# Fitting a nanobody to an acidic, helical site on a Ruminobacter ATP-binding protein

A surface that mixes carboxylates with exposed aliphatic side chains poses a double problem: a binder must cover the nonpolar groups while compensating any charges it removes from water. The largely helical site examined here, on an ATP-binding protein from Ruminobacter, was such a surface.

Target sequence, possibly a single domain: MQFEQNFTNEKDSIDKIHDFIEQHCIECSVDSAKTVKINICADEIISNIVHYSKAHLISVKVSCGSNAMVVISFTDDGIPFNPLLETKEVDTSMPPEERGIGGLGVFLVKKMMKEVSYSRESNTNIFTIAI

Starting nanobody (VHH): DVQLVESGGGLVQPGGSLRLSCAASESISSIRFLAWYRQGPGEQRELVAVITRRGGTLYADSVKGRFTISRDNAKNMVYLLMSNLRPEDTAVYYCNRLRYRPWGQGTQVTVSS

Predicted complex (target, then binder):
């Protein structure tokens, strides 16, 4: 099954994206713990799009197959931004709470998800997670 | 902004139970992720539990089956019910919004005979 929806980069779109993901994870019979992990990771990904890619349009696709694997893809029309590269410069002299929250957000995505990838195609950013 | 104040910590014997409370200064009904963290002596702060706006929950493996996070939007409260406590659960516990930087004072939980 596949579900796809476009969202504008507006104040209320973040909540709408989370609701879209949660609704379709439920329809795919994804367990509650996995659904929460997906939404935590989505929060990090959406935050990166909103703050760094300057996108006007965000497309979200939820795909689920017979093996219970769930794939979420985030496509945006912003400037190139690969969040997987932003963890190289974590300064260990920073307070632990800043390292755990700010500088290591994508690290948590990699820890929670089975697969994480980024690509740039046709002037769009594509960020994909699978669990 | 929303201030979150932790309480309910104390000294408890191994195997015991304790309920932590987190009081919010304003409505929490729109807050997408509320969480409990803990920090043991000399340890980094770690995520213990998350509750979503719609009631979905996630737990660290070390507390799964023993801890329960809940939220009461009408009372603007977040709770952590801890059962079957172990010495390694000794820590300062913090309530916060996920990814939010300012931390409260926390509440100390000490598990010792």
């Amino acid at each position: 099954m596949q579900f796809e929806q476009n969202f504008t980069n507006e104040k209320d779109s973040i909540d709408k994206i989370h609701d879209f993901i949660e609704q379709h994870c439920i329809e795919c019979s994804v367990d509650s713990a996995k659904t929460v992990k997906i939404n935590i990771c989505a929060d990090e990904i959406i935050s990166n799009i909103v703050h760094y890619s300057k996108a006007h349009l965000i497309s979200v696709k939820v795909s689920c197959g017979s093996n219970a694997m769930v794939v979420i893809s985030f496509t945006d029309d912003g400037i190139p931004f690969n969040p997987l590269l932003e963890t190289k410069e974590v300064d260990t002299s920073m307070p632990p709470e800043e390292r755990g929250i700010g500088g290591l957000g994508v690290f948590l995505v990699k820890k929670m998800m089975k697969e994480v990838s980024y690509s740039r195609e046709s002037n769009t950013n594509i960020f994909t997670i699978a669990i | 902004d929303v201030q979150l104040v932790e309480s309910g910590g104390g000294l408890v014997q191994p195997g015991g139970s304790l309920r932590l409370s987190c009081a919010a200064s304003e409505s929490i009904s729109s807050i997408r992720f509320l969480a409990w963290y803990r920090q043991g002596p000399g340890e980094q702060r770690e995520l213990v539990a998350v509750i979503t706006r719609r009631g979905g929950t996630l737990y660290a493996d070390s507390v799964k089956g023993r801890f329960t996070i809940s939220r009461d939007n009408a009372k603007n409260m977040v709770y952590l019910l801890m059962s079957n406590l172990r010495p390694e659960d000794t820590a300062v516990y913090y309530c916060n919004r996920l990814r939010y930087r300012p931390w409260g004072q926390g509440t100390q939980v000490t598990v010792s005979s």

All structures, and all gains, losses and neutral effects, were computed rather than measured. Each candidate was made from the best design so far, called the parent sequence. Numbering is sequential along each chain rather than by an antibody scheme, and residues belong to the binder unless assigned to the target.

## 1. Positions 50, 99 and 100

Following the introduction of phenylalanine in place of both Val50 and Arg99, and tryptophan in place of Tyr100, the complex showed greatly impaired predicted binding. It could not be modelled reliably. In the parent sequence, Val50 in CDR2 had rested on target Ile40, while Arg99 in CDR3 paired with target Asp43 and Glu44. Losing that charge plausibly contributed, although it was not tested alone.

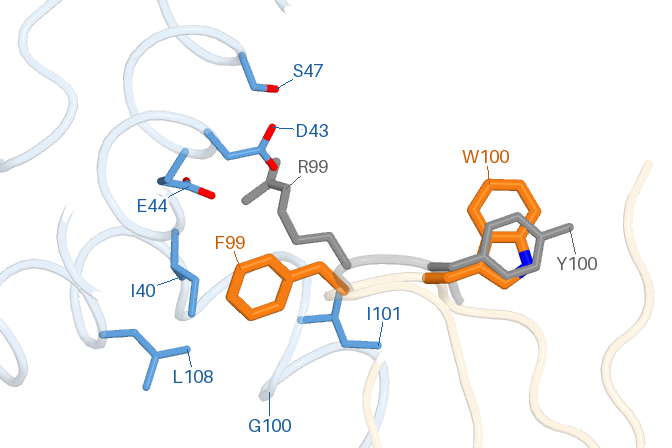
Phenylalanine in place of Arg99 and tryptophan in place of Tyr100, overlaid on the parent pose near target Asp43 and Glu44, with old side chains gray, new ones orange and target residues blue. Each close-up shows one of several predicted models, with close polar atoms joined by dashes; the discussion ignores those that don't recur across predictions.

## 2. Positions 33, 56 and 100

For predicted binding, tyrosine in place of Phe33, lysine in place of Gly56 and phenylalanine in place of Tyr100 were together detrimental. The binder shifted, and residue 33 in CDR1 kept target His18 and Asn39 but left Ile40 and Asp43. New packing, including Lys56 on target Ser32 and Phe100 on target Arg99 and Gly100, apparently did not compensate.

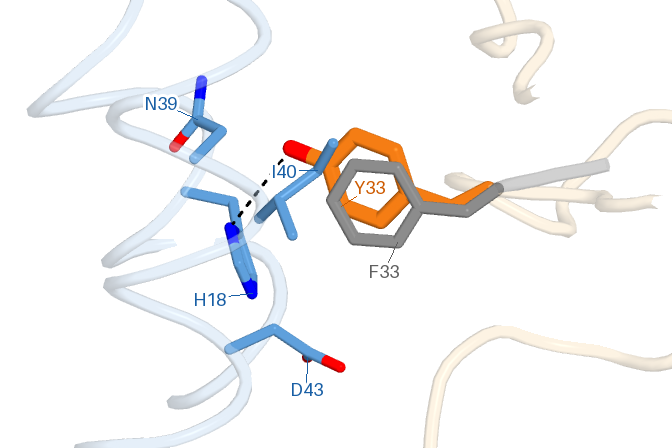
Tyrosine in place of Phe33, with target His18, Asn39, Ile40 and Asp43.

## 3. Position 101

Glutamate in place of Arg101 left the binder neither tighter nor looser in the model, and was not retained. This CDR3 position lost its packing against target Glu98, which suggested that the contact contributed little here.

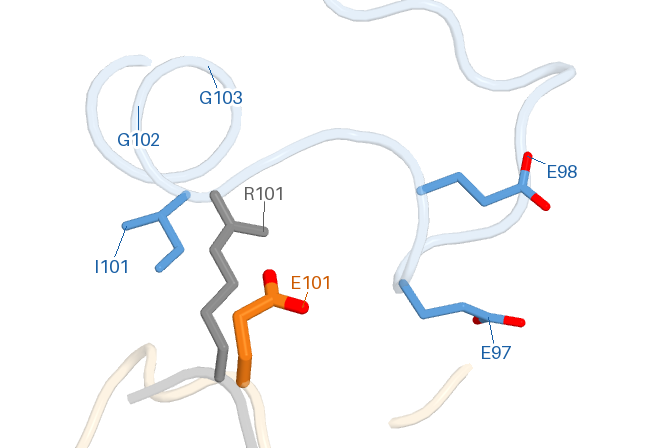
Glutamate in place of Arg101, near target Glu97 and Glu98.

## 4. Positions 33, 57 and 58

Applied together, glutamine in place of Phe33, tryptophan in place of Thr57 and arginine in place of Leu58 were predicted to be highly detrimental. No dependable binding geometry emerged. Leu58 in CDR2 had covered target Ala33, Val36 and Lys37, so making both it and Phe33 polar may have undone the nonpolar core of the interface.

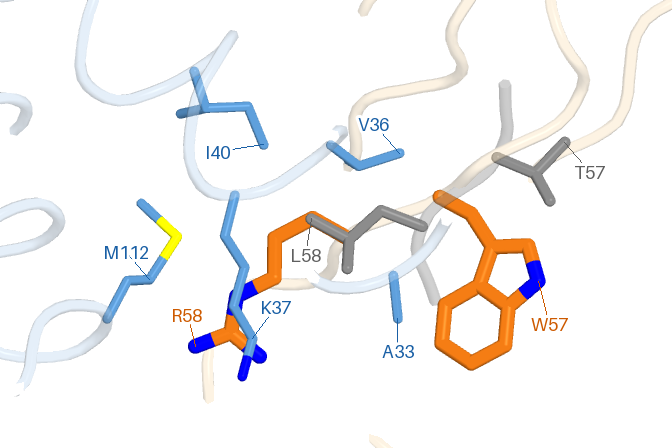
Arginine in place of Leu58 and tryptophan in place of Thr57, near target Ala33, Val36 and Lys37.

## 5. Position 33

Per the model, binding with tryptophan in place of Phe33 moved sharply downward. The indole still met target His18, Asn39 and Ile40, but not Asp43. Salt bridges from Arg32 to target Asp43 and from Arg53 to target Asp15 were lost, and Leu58 left target Ala33. The larger ring probably disturbed the seating of its neighbours.

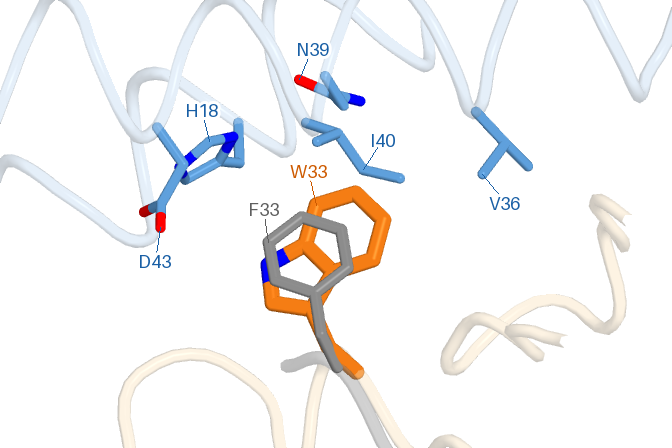
Tryptophan in place of Phe33, with target His18, Asn39 and Ile40.

## 6. Positions 32, 33 and 101

With lysine in place of Arg32, leucine in place of Phe33 and glutamate in place of Arg101, the binder was predicted to underperform the parent sequence by far. In a shifted pose, residue 32 in CDR1 exchanged target Asp15 and Asp43 for Asp19 and Glu22, and Leu33 missed target His18 and Ile40. Since Glu101 alone had been neutral, the CDR1 changes were the likelier causes.

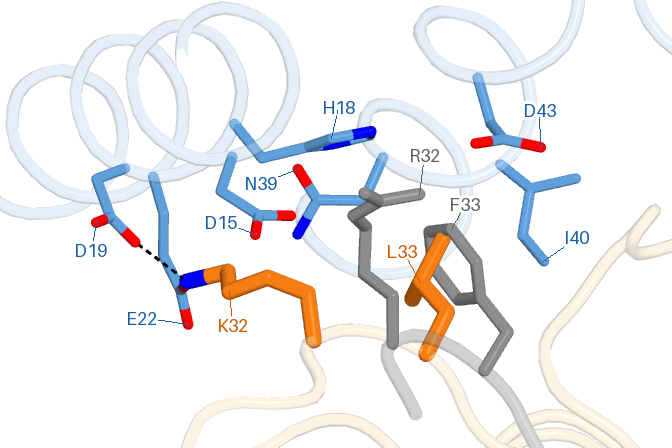
Lysine in place of Arg32 and leucine in place of Phe33, near target His18, Asp19, Glu22 and Asn39.

## 7. Positions 50, 52 and 58

Following the introduction of methionine in place of Val50, phenylalanine in place of Thr52 and tyrosine in place of Leu58, modelled binding was severely impaired. Met50 and Phe52 kept their predecessors' partners, but Tyr58 abandoned target Ala33, Val36 and Lys37 for Met112, and Leu98 lost target Ile40. The combined bulk may have exceeded the room beside this helix.

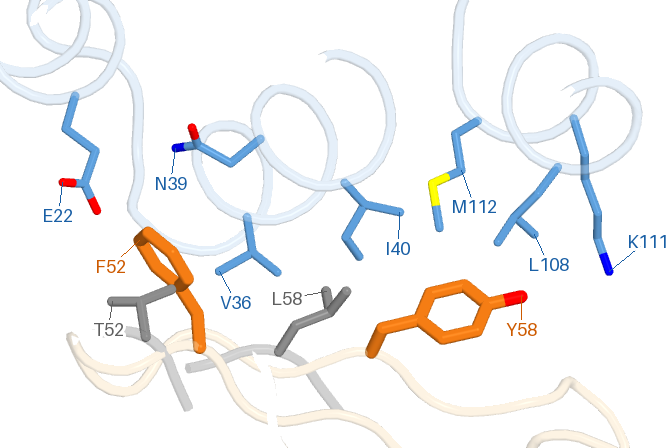
Tyrosine in place of Leu58 and phenylalanine in place of Thr52, with target Val36, Asn39 and Met112.

## 8. Position 98

For predicted binding, phenylalanine in place of Leu98 was beneficial, and this candidate became the parent sequence. The CDR3 ring kept target Ile40 and also reached target Leu108, plausibly burying more nonpolar surface. Elsewhere, Arg32 gained packing on target Ile14 and framework Trp103 on target Glu98, while Arg99 stopped packing against target Glu44.

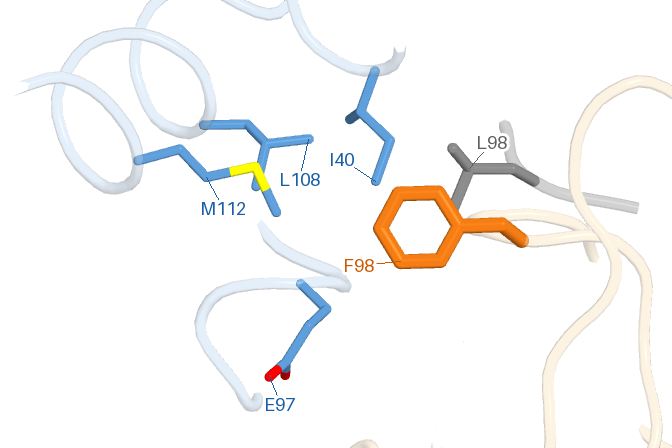
Phenylalanine in place of Leu98, with target Ile40 and Leu108.

## 9. Position 54

Methionine in place of Arg54 made the nanobody a looser binder in the model. The CDR2 arginine had formed salt bridges with target Asp19 and Glu22, whereas methionine only lay against the latter. In this setting, the remaining packing seemed too little to replace the charge pairing.

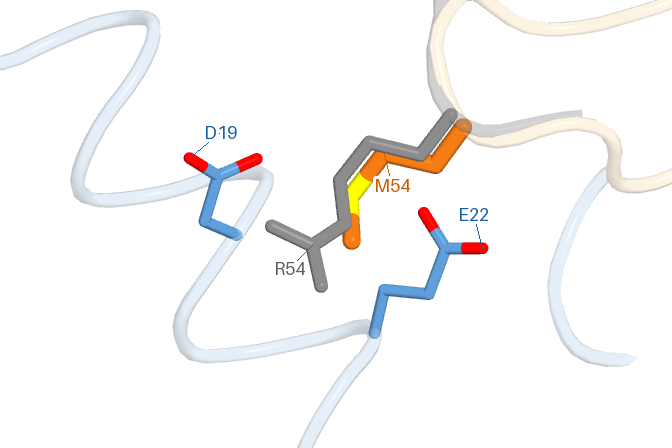
Methionine in place of Arg54, with target Asp19 and Glu22.

## 10. Positions 32, 58 and 101

Applied to this binder, serine in place of Arg32, valine in place of Leu58 and leucine in place of Arg101 were predicted to be strongly detrimental. The placement of the binder became uncertain. Serine lacked the length and charge with which Arg32 had bridged target Asp15 and Asp43, but the other changes could also have been responsible.

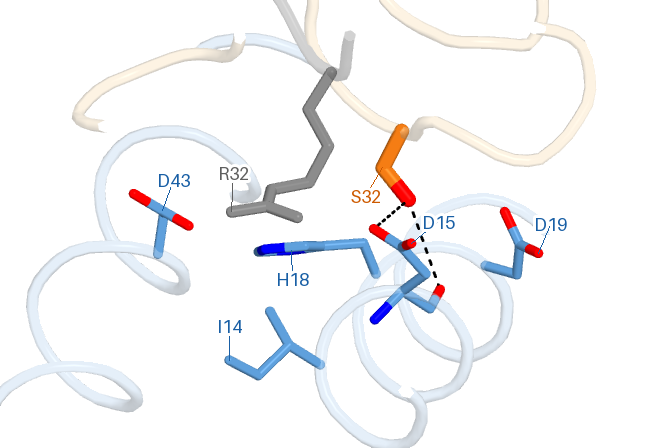
Serine in place of Arg32, near target Asp15, His18 and Asp43.

## 11. Position 56

Per the model, binding with serine in place of Gly56 moved neither up nor down, and the parent sequence stood. The CDR2 serine hydrogen-bonded to target Glu22 and touched target Thr35, while Thr52 and Thr57 also gained hydrogen bonds. These gains may have been offset as Arg54 lost its salt bridge to target Asp19 and Phe98 left target Leu108.

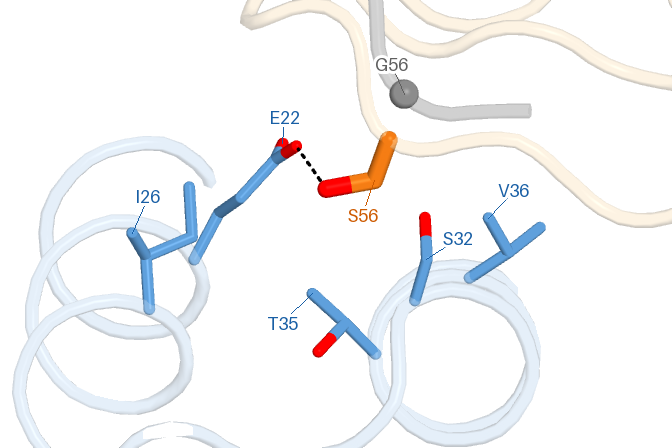
Serine in place of Gly56, with target Glu22 and Thr35.

## 12. Position 58

With valine in place of Leu58, the binder fell far below the parent sequence in predicted binding. The shorter, β-branched side chain met target Val36 and Ile40 but no longer Ala33 or Lys37. The binder moved, and the salt bridge from Arg32 to target Asp43 broke, suggesting that leucine helped position the whole interface.

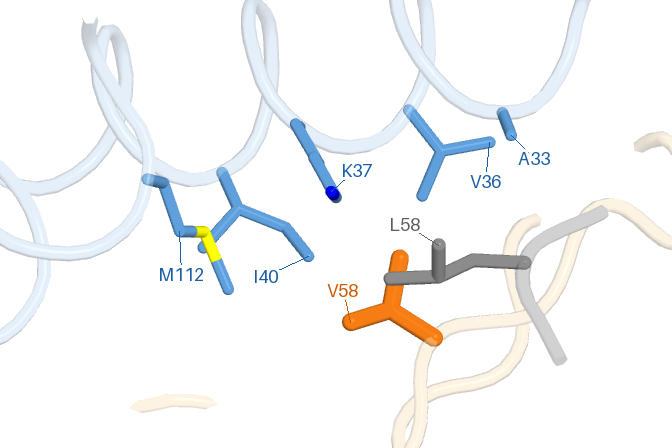
Valine in place of Leu58, with target Ala33, Val36, Lys37 and Ile40.

## 13. Position 101

Following the introduction of glutamate in place of Arg101, now alongside Phe98, the complex showed impaired predicted binding. Arginine had only grazed the target, whereas glutamate settled against target Pro96, and Trp103 lost target Glu98. Repulsion from this acidic loop was possible, but the contacts did not clearly explain why the same change had earlier been neutral.

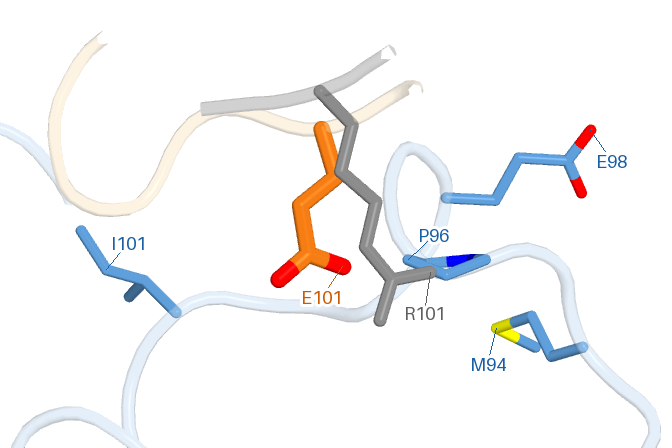
Glutamate in place of Arg101, with target Pro96 and Glu98.

## 14. Positions 53, 54 and 56

Lysine in place of Arg53, methionine in place of Arg54 and serine in place of Gly56 gave a predicted tighter binder, which became the parent sequence. Lys53 kept the salt bridge to target Asp19, Met54 lay across target Asp19, Glu22, Gln23 and Ile26, and Ser56 hydrogen-bonded to target Glu22. Arg32 released target Asp43 and paired with Asp19 and Glu22, perhaps taking over the role of Arg54, while Phe98 left target Leu108. Met54 alone had been unfavourable and Ser56 neutral, so the changes may have cooperated, although Lys53 was never tested alone.

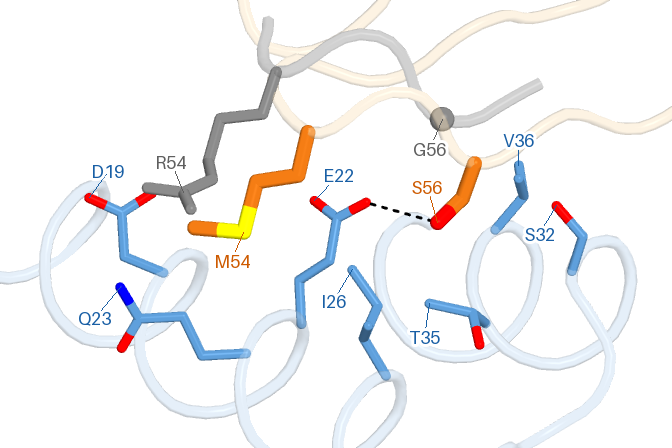
Methionine in place of Arg54 and serine in place of Gly56, with target Glu22, Gln23, Ile26 and Thr35.

## 15. Positions 32, 53 and 56

Applied together, leucine in place of Arg32, arginine in place of Lys53 and tyrosine in place of Ser56 were predicted to be highly detrimental. Leu32 kept target His18 but could not form salt bridges with Asp15, Asp19 or Glu22. Tyr56 lost the hydrogen bond to target Glu22 and met target Ile26, which Met54 vacated. Unpaired carboxylates and crowding may both have contributed.

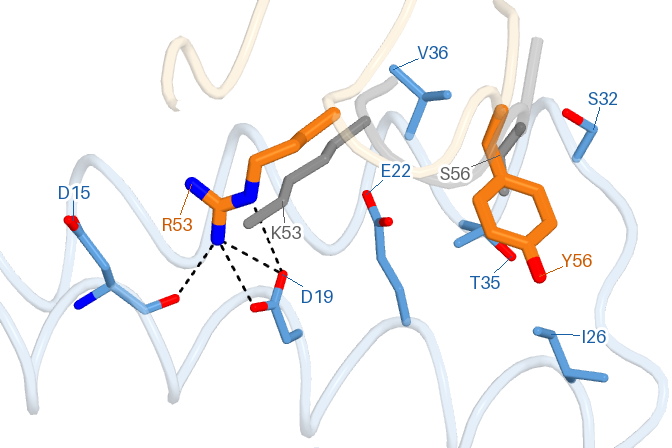
Tyrosine in place of Ser56 and arginine in place of Lys53, with target Asp15, Asp19, Glu22 and Ile26.

## 16. Position 101

Per the model, binding with serine in place of Arg101 stayed about level, and the change was not kept. A glancing contact with target Glu98 gave way to one with target Glu97, consistent with a peripheral position that did not require positive charge.

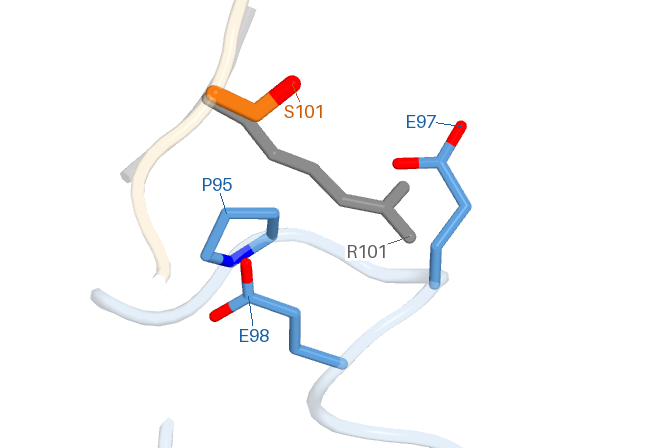
Serine in place of Arg101, near target Glu97 and Glu98.

## 17. Positions 33, 53 and 54

With methionine in place of Phe33, glycine in place of Lys53 and leucine in place of Met54, the binder was predicted to underperform the parent sequence greatly. Residue 33 lost target His18, residue 53 its salt bridge to target Asp19, and residue 54 its packing on target Asp19 and Gln23. Every change thinned contact with the same helix, and none could be singled out.

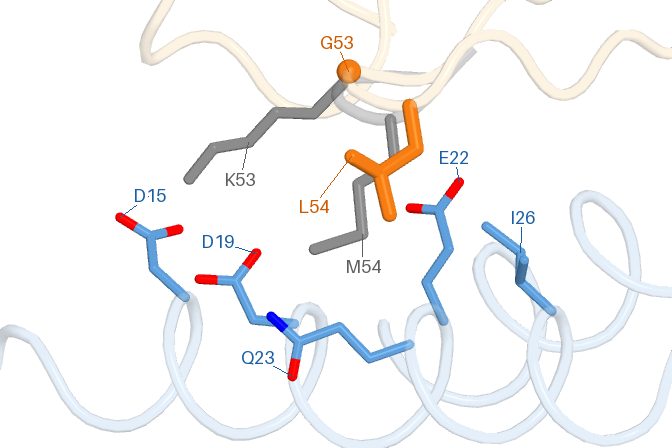
Leucine in place of Met54 and glycine in place of Lys53, with target Asp19, Glu22 and Ile26.

## 18. Position 55

Following the introduction of asparagine in place of Gly55, predicted binding was essentially unchanged, and the parent sequence stood. The new CDR2 side chain merely brushed target Glu22 and Ser32, apparently too lightly to matter.

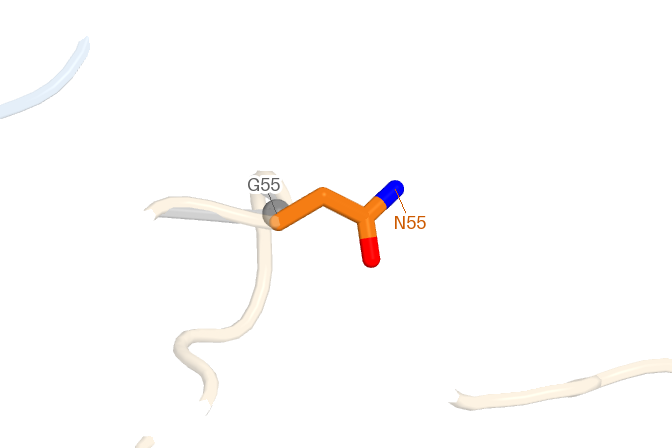
Asparagine in place of Gly55, with no target residue near enough to be drawn.

## The resulting design and the preferences of the site

Candidate 14 was the best overall and was predicted to bind far better than the starting nanobody, with a confidently modelled interface. It carried Lys53, Met54, Ser56 and Phe98.

Final sequence: DVQLVESGGGLVQPGGSLRLSCAASESISSIRFLAWYRQGPGEQRELVAVITKMGSTLYADSVKGRFTISRDNAKNMVYLLMSNLRPEDTAVYYCNRFRYRPWGQGTQVTVSS

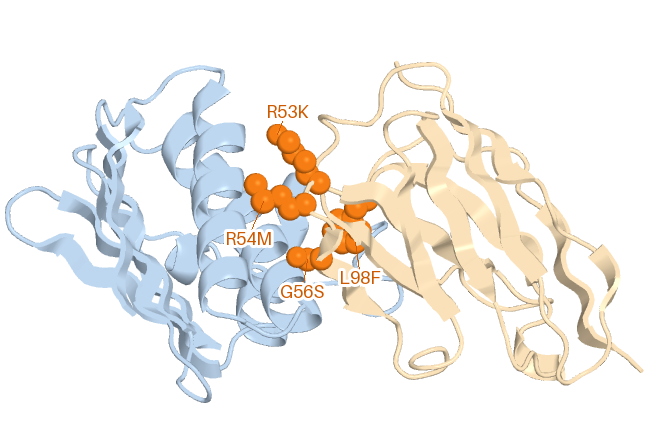
The whole final complex, with the target pale blue, the binder pale orange and side chains that differ from the start as orange spheres.

The predictions favoured closely fitted nonpolar side chains along the target helix running through Ala33 and Ile40. Phe33 covered target His18, Asn39 and Ile40, Leu58 covered target Ala33, Val36 and Lys37, and phenylalanine was preferred to leucine at position 98, beside target Ile40. Val50 and Thr52 lay against target Val36.

Around this core, they favoured cations facing the carboxylates: Arg32 at target Asp15, Asp19 and Glu22, Lys53 at target Asp19, and Arg99 at target Glu44. The evidence for these came from contacts and combined changes. The small hydroxyl residues Thr52 and Ser56 supplied hydrogen bonds to target Glu22, and Met54 was favoured only in the company of Lys53 and Ser56.

Position 55 tolerated asparagine and position 101 serine, whereas glutamate at 101 was neutral at best. Above all, the predictions argued against enlarging Phe33, shortening Leu58, loading CDR2 with several bulky residues, or removing a cation when no other could take over its acidic partners.